Biochemist: Our target is a putative integron gene cassette protein from bacteria, possibly just one domain of it. Where does the nanobody sit?

Structural biologist: On a largely helical surface, with some strand and loop residues contributing. Every structure and every effect on binding we discuss is computed, not measured.

Biochemist: The target sequence is: MMTTARDVAEWMAAQFATTTYIYQETIVYKIKNEFGADFVYSNASGNLAIGKDVLKEFRKLTEGVVIWERSEKAWRKLRPNETYKGRQAD

The starting nanobody is: EVQLVESGGGLVQPGGSLTLSCAASGFTISDYFMAWYRQAPGKKRELVAFIFVSGPANYMDSVKGRFTISRDNAKNSVYLQMNSLRAEDTAVYYCAAFDLRRVGLSWGQGTLVTVSS

The two are predicted to dock like this:
Amino acid sequence: MMTTARDVAEWMAAQFATTTYIYQETIVYKIKNEFGADFVYSNASGNLAIGKDVLKEFRKLTEGVVIWERSEKAWRKLRPNETYKGRQAD
Amino acid sequence: EVQLVESGGGLVQPGGSLTLSCAASGFTISDYFMAWYRQAPGKKRELVAFIFVSGPANYMDSVKGRFTISRDNAKNSVYLQMNSLRAEDTAVYYCAAFDLRRVGLSWGQGTLVTVSS
Repeated sequence: MMTTARDVAEWMAAQFATTTYIYQETIVYKIKNEFGADFVYSNASGNLAIGKDVLKEFRKLTEGVVIWERSEKAWRKLRPNETYKGRQAD
Repeated sequence: EVQLVESGGGLVQPGGSLTLSCAASGFTISDYFMAWYRQAPGKKRELVAFIFVSGPANYMDSVKGRFTISRDNAKNSVYLQMNSLRAEDTAVYYCAAFDLRRVGLSWGQGTLVTVSS
């Protein structure tokens, strides 16, 4: 059996079991080390980025529950007092 | 109600083997990302091994080749076979199921593994 982009996305979401934030710059290297180069790519700036299929699956999986926080460059779950207003927050 | 009950922990000598079991009720494990975590005294809980809904298993580096995670869908149970145990494997081991709808894990109460002469 081969690991899929959905599998990696599920693994990403599971990190919330032990952390409040999933930092993009940290998790991308964990993805490469754990699952291989097929799930990452070098972006236009030359930085390592999470594979587009992985992010697509992660966004589907976490819709309504997880947001991107621009100031932290990280994902987090909505707080109890927050209303979901889209995938991004400052 | 979702429940996970771990068993099989105990005292074992270095180099020994132990099989941990996790019985699940209130949900069907075949649809879940299932995992074993452990927590040693004074340390953070850490992911030890997991098995994807799709079937592949993965392990943290320190246990690769020594530990095997498996599932038995007919018994609604997950197992951790631990071989070549070391003192640093001493911890409370937790079974966990990832609830995709809540983006969170459900935990069992844990089972203690002590590796000591």

Numbering runs sequentially along each chain, without an antibody scheme, and all swaps are in the nanobody. What does G55W do? This CDR2 glycine only grazes target M1.

Structural biologist: Predicted affinity is far lower, and no reliable pose emerges. The loop may need glycine's flexibility or lack room for tryptophan.

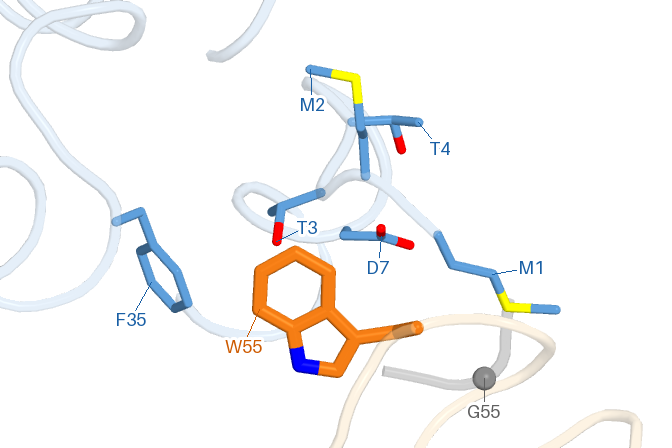
G55W is laid onto the earlier pose near target M1, T3 and D7, with the old residue gray, the new orange and the target's blue. In every panel, a dashed line is a polar contact in that particular model; some don't hold up in repeat predictions, and the text doesn't count them.

Biochemist: In CDR1, F33 rests against target W11 and A14. How about F33I?

Structural biologist: It is inferior by the score, with an uncertain placement. Branched isoleucine probably cannot replace a flat ring against the target's tryptophan.

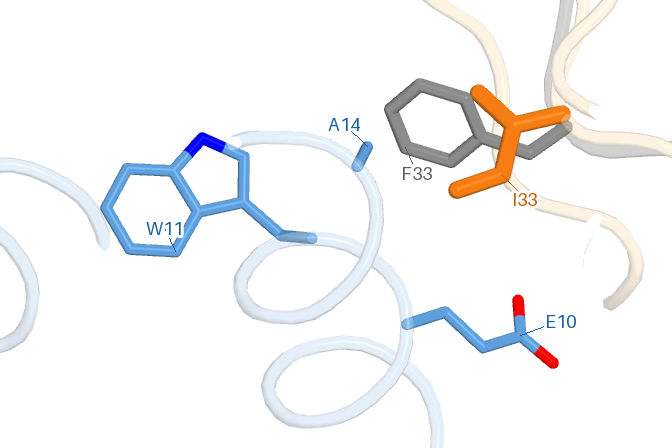
F33I is shown with target E10, W11 and A14.

Biochemist: F52 in CDR2 contacts target T3, D7, W11 and F35. What happens with F52Y?

Structural biologist: The swap is predicted to diminish binding. There is no dependable pose to explain why, though the added hydroxyl may be hard to accommodate.

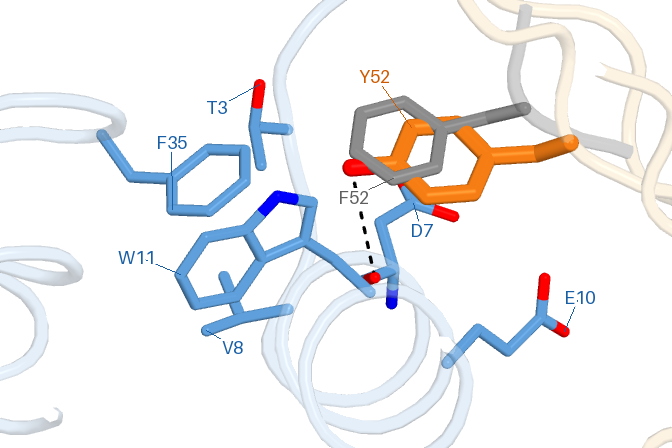
F52Y is shown among target T3, D7, W11 and F35.

Biochemist: What if F33E puts an acid where the ring meets target W11 and A14?

Structural biologist: Predicted affinity is much lower, and the pose is unresolved. Burying a charge on that nonpolar patch, near target E10, is likely costly.

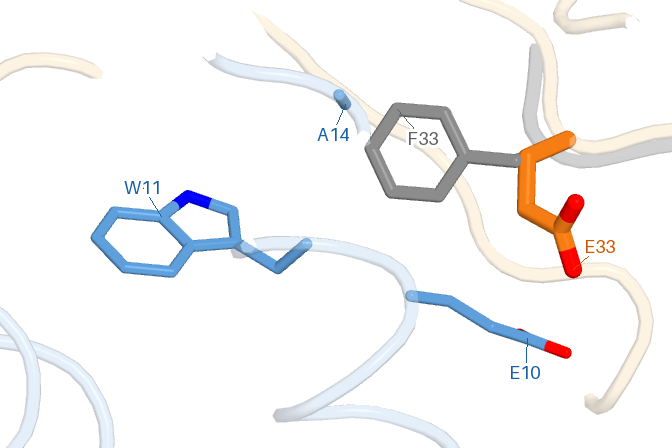
F33E appears beside target E10, W11 and A14.

Biochemist: In CDR3, F98 covers target A13 and A14. And F98M?

Structural biologist: It is about level by the score, so the start remains the incumbent, our best so far. Methionine covers the same alanines, and framework Y37 gains a hydrogen bond to the backbone of target A14. Either hydrophobic side chain seems adequate here.

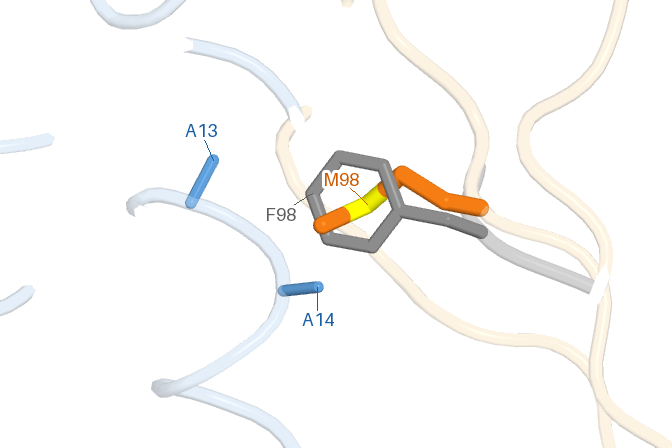
F98M is shown against target A13 and A14.

Biochemist: F52T shrinks the residue that lies against target T3, D7, W11 and F35. How does it fare?

Structural biologist: Predicted affinity is higher, and this variant becomes the incumbent. T52 hydrogen-bonds to target D7 and touches target E10, which also gains a hydrogen bond from the nanobody's V53 backbone. The smaller, polar residue may let CDR2 settle against these acids.

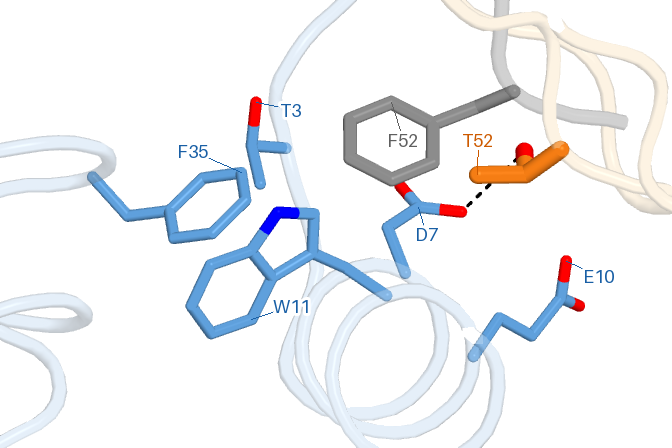
F52T is shown with target D7, E10, W11 and F35.

Biochemist: F33 now touches target E10 as well as W11 and A14. What of F33L?

Structural biologist: It is inferior to the incumbent by the score and cannot be placed reliably. Taken with isoleucine, this suggests that hydrophobicity alone is insufficient and the ring matters.

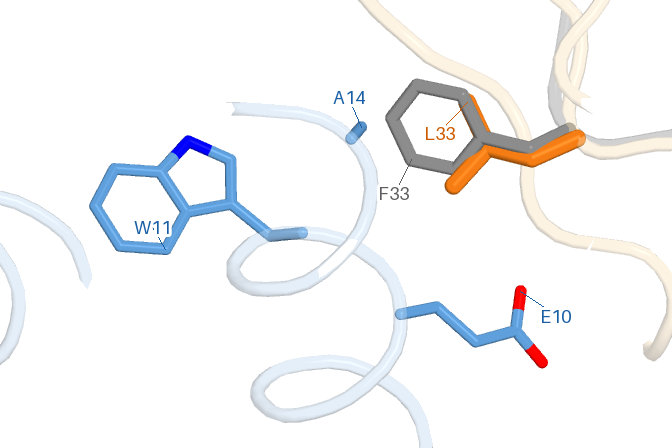
F33L appears with target E10, W11 and A14.

Biochemist: V53 in CDR2 leans on target E10 and bonds to it through the backbone. What does V53K give?

Structural biologist: Lower predicted affinity, with no trustworthy pose. One might expect a salt bridge, but lysine may be too long for an acid so close.

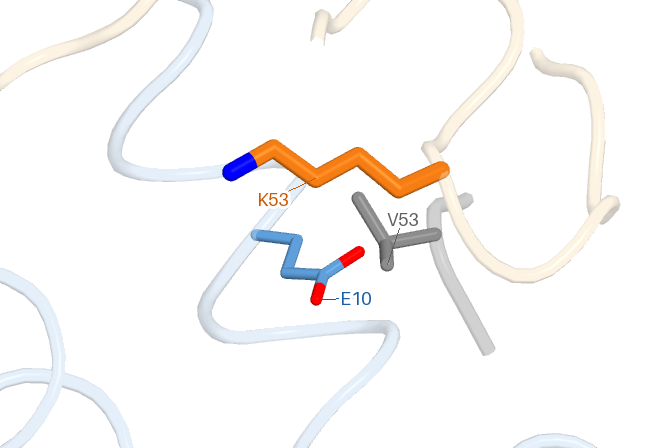
V53K is shown beside target E10.

Biochemist: P56, also in CDR2, contacts target M1 and D7. How does P56E compare?

Structural biologist: It is predicted to diminish binding. The glutamate hydrogen-bonds to target T3 but lies close to target D7, and repulsion probably outweighs the new bond.

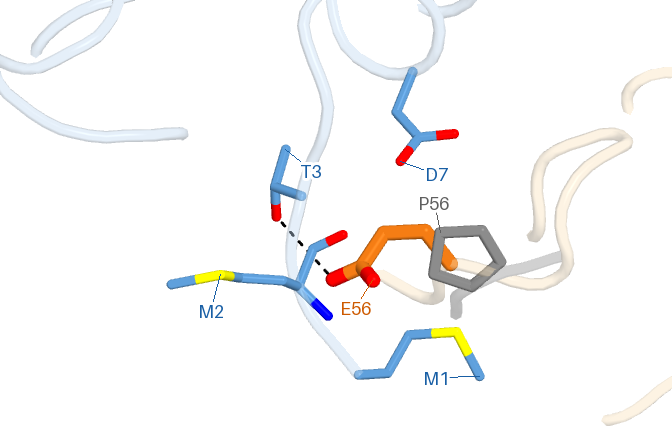
P56E is shown near target M1, T3 and D7.

Biochemist: L100 in CDR3 sits against target E10 and L61. What about L100R?

Structural biologist: That variant is far inferior by the score, and its placement is uncertain. Despite the nearby acid, this spot seems to need leucine's nonpolar packing.

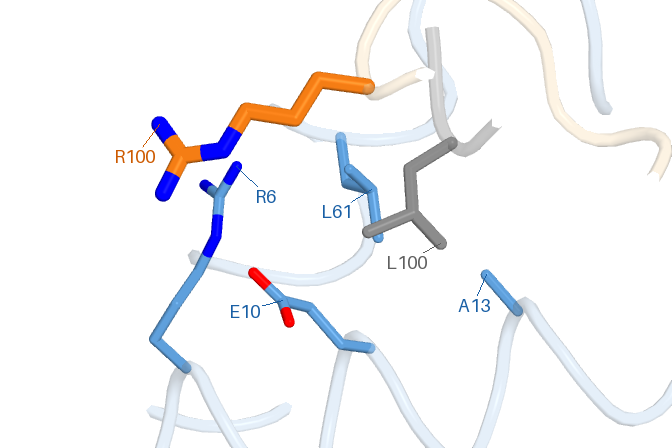
L100R is shown among target R6, E10, A13 and L61.

Biochemist: Take T52R with L105F. T52 bonds to target D7 and touches E10, while L105 in CDR3 meets target A17.

Structural biologist: Predicted affinity is lower, without a convincing pose. Either larger side chain could crowd the interface, and the pair doesn't tell us which.

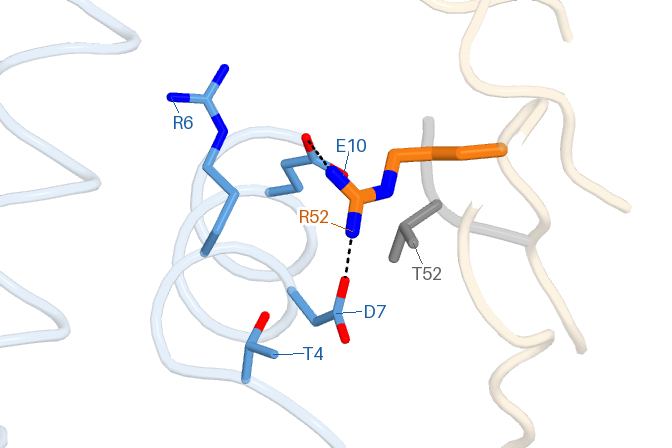
T52R is shown near target R6, D7 and E10.

Biochemist: V53T keeps the shape of the valine facing target E10 but introduces a hydroxyl. What follows?

Structural biologist: It is predicted to boost binding and joins F52T in the incumbent. T53 keeps the backbone bond to target E10 and adds one from its side chain. That double grip probably explains the gain, although nanobody T52 loses its contact with that glutamate.

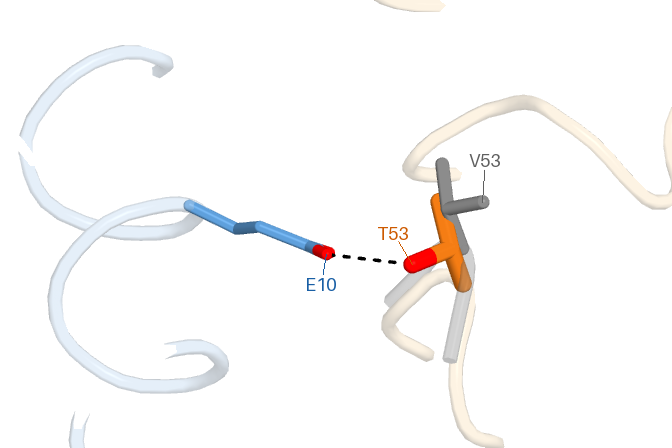
V53T is shown beside target E10.

Biochemist: Now F33Y with P56N. The phenylalanine touches target E10, W11 and A14, and the proline touches target M1 and D7.

Structural biologist: The pair is superior by the score, and both swaps carry forward. Y33 keeps the ring's contacts, while N56 keeps proline's and adds hydrogen bonds to target D7 and the M2 backbone. Those bonds may help, but neither swap can be credited alone.

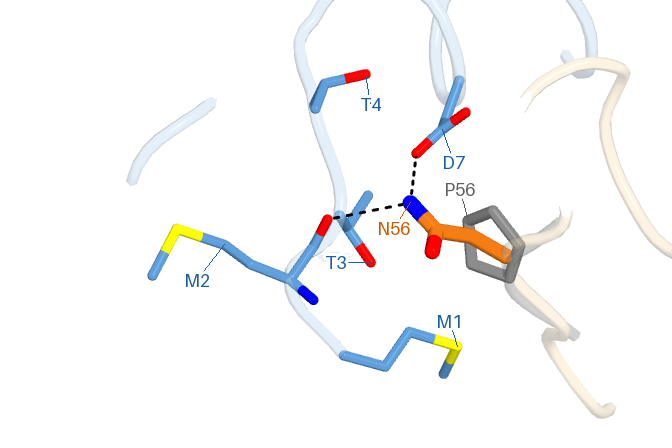
P56N is shown with target M1, M2, T3 and D7.

Biochemist: G104 in CDR3 has no consistent contact with the target. What does G104T do?

Structural biologist: Predicted affinity is essentially unchanged, so glycine stays. Threonine only brushes target K77, apparently too lightly to matter.

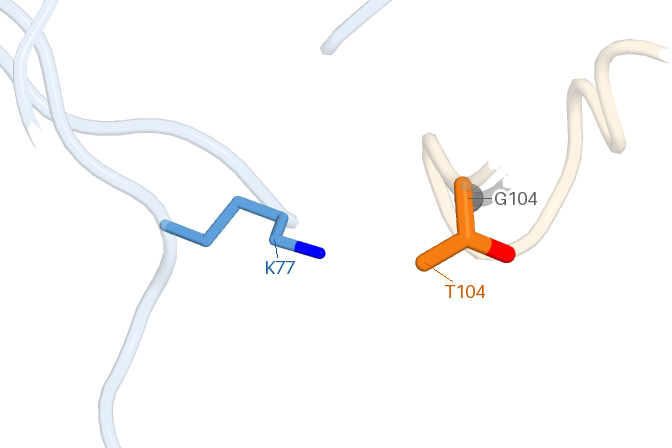
G104T is shown near target K77.

Biochemist: Consider F50I with V103N. F50 in CDR2 meets target W11 and F35. V103 in CDR3 nestles among target F16, T62, V65, V66 and K77, with a backbone hydrogen bond to that lysine.

Structural biologist: Together they are predicted to diminish binding greatly. I50 keeps only target W11, and N103 merely skims target V65 and L78, without the backbone bond. Nanobody Y33 also loses target W11. Polar asparagine probably suits valine's largely hydrophobic pocket poorly, though the lost ring may contribute too.

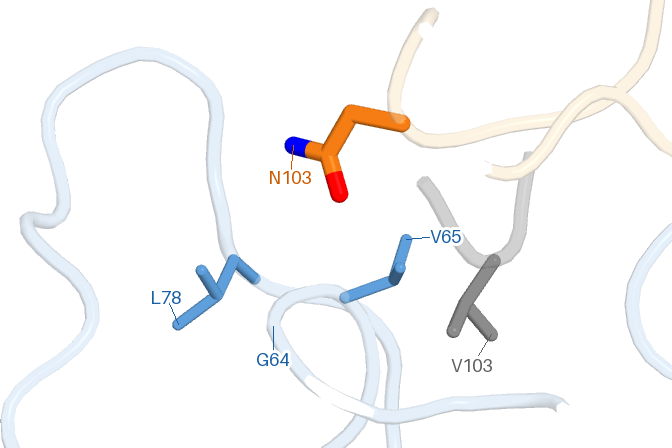
V103N is shown near target V65 and L78, with the old binder laid onto the new pose.

Biochemist: T52 still bonds to target D7. What happens when T52F restores the original ring?

Structural biologist: It roughly ties by the score, so threonine stays. F52 contacts target D7, E10, W11 and F35, and nanobody N58 gains a bond to target E34. However, Y33 loses target W11 and F50 loses target F35. These changes may cancel, and threonine's earlier advantage seems to depend on its neighbours.

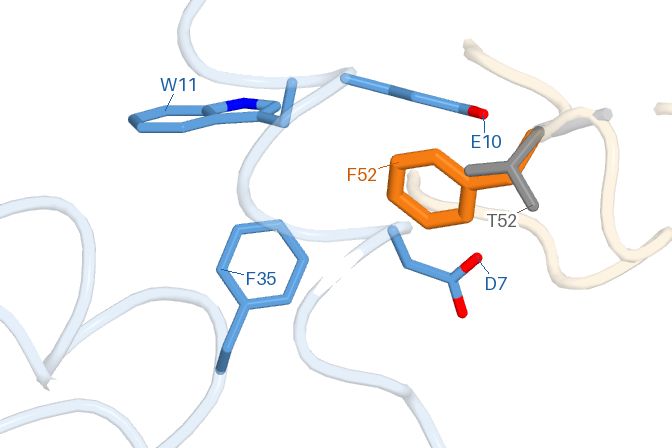
T52F is shown among target D7, E10, W11 and F35.

Biochemist: L105A trims the leucine resting on target A17. What is the result?

Structural biologist: Predicted affinity is far higher, making this the incumbent. A105 still touches target A17, nanobody F98 now reaches target F16 and A17, and framework W107 meets target T18. Less bulk likely lets these rings approach the helix. N56 loses its bonds to target M2 and D7, so those appear dispensable.

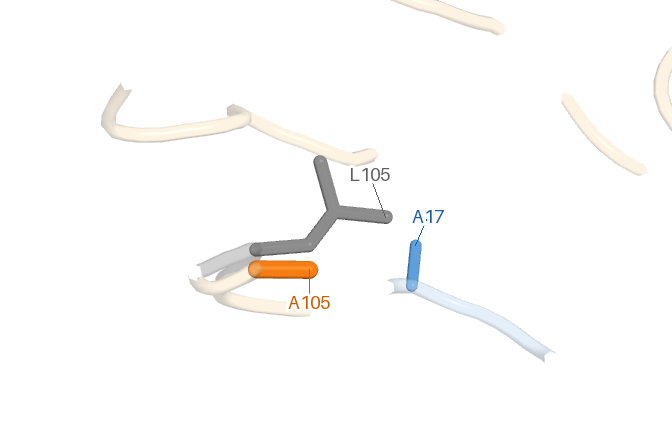
L105A is shown against target A17.

Biochemist: What about G104Q with A105F? The glycine now grazes target K77, and the alanine contacts target A17.

Structural biologist: That variant is far inferior by the score. Q104 hardly reaches target K77, while F105 covers target A14 and A17. Nanobody N56 trades a bond to target T3 for its earlier ones, and F98 loses target F16 and A17. This fits the idea that bulk at 105 obstructs F98, though glutamine's effect isn't isolated.

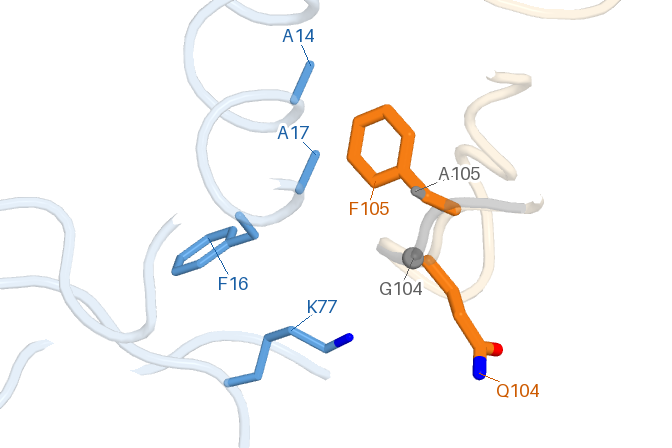
A105F and G104Q are shown with target A14, F16, A17 and K77.

Biochemist: And Y33F with N56Y? Y33 lies against target E10, W11 and A14, while N56 touches target M1 and D7 and bonds to T3.

Structural biologist: Predicted affinity is much lower. F33 lacks the contact with target W11, and Y56 lies against target T3, D7 and F35 without the hydrogen bond. Since phenylalanine served at 33 earlier, I suspect the bulky Y56, but the swaps aren't separated.

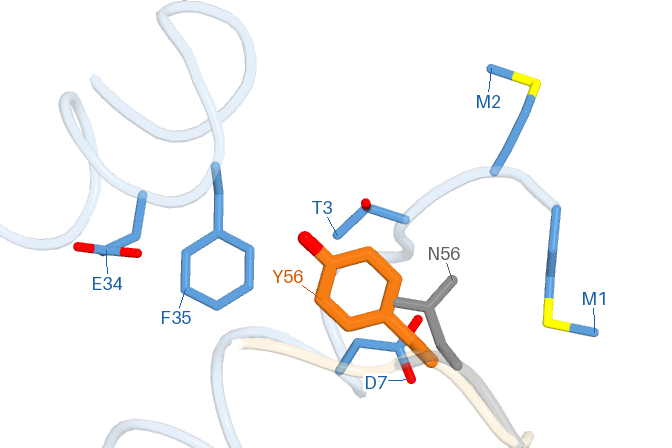
N56Y is shown near target M1, T3, D7 and F35.

Biochemist: Which design is best overall?

Structural biologist: The one carrying F33Y, F52T, V53T, P56N and L105A. Its predicted affinity is far higher than the start's, and its interface is confidently modelled.

Its sequence is: EVQLVESGGGLVQPGGSLTLSCAASGFTISDYYMAWYRQAPGKKRELVAFITTSGNANYMDSVKGRFTISRDNAKNSVYLQMNSLRAEDTAVYYCAAFDLRRVGASWGQGTLVTVSS

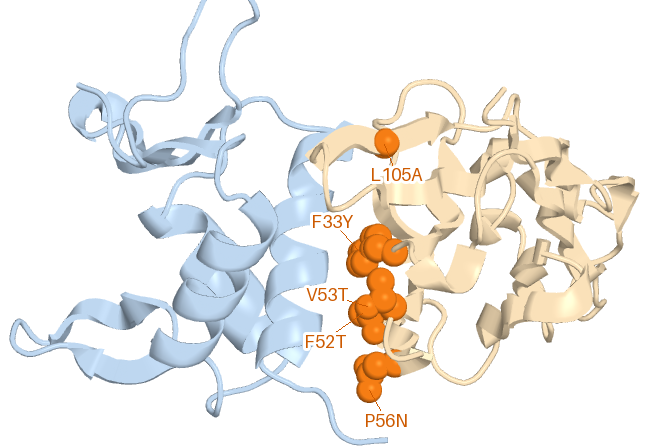
The final complex shows the target in pale blue and the nanobody in pale orange, with side chains that differ from the start as orange spheres.

Biochemist: So what does this target want from a binder?

Structural biologist: The predictions favor hydrophobic packing beside a compact polar patch. They favor an aromatic ring at nanobody position 33, against target W11 and A14. The best design also keeps F50 on target W11 and F35, L100 on target L61, and V103 in the pocket by target F16 and V66, although 50 and 103 only change together. A small residue at 105 appears to let F98 and W107 close onto the helix.

In CDR2, they favor short, neutral hydrogen-bonding side chains facing the target's acids, most clearly T53 at target E10. T52 and S54 bond to target D7, with N56 alongside, though phenylalanine can match threonine at 52 in some surroundings. They disfavor charges at 33, 53, 56 and 100, aliphatic replacements at 33, and bulk at 55, at 105 and probably at 56.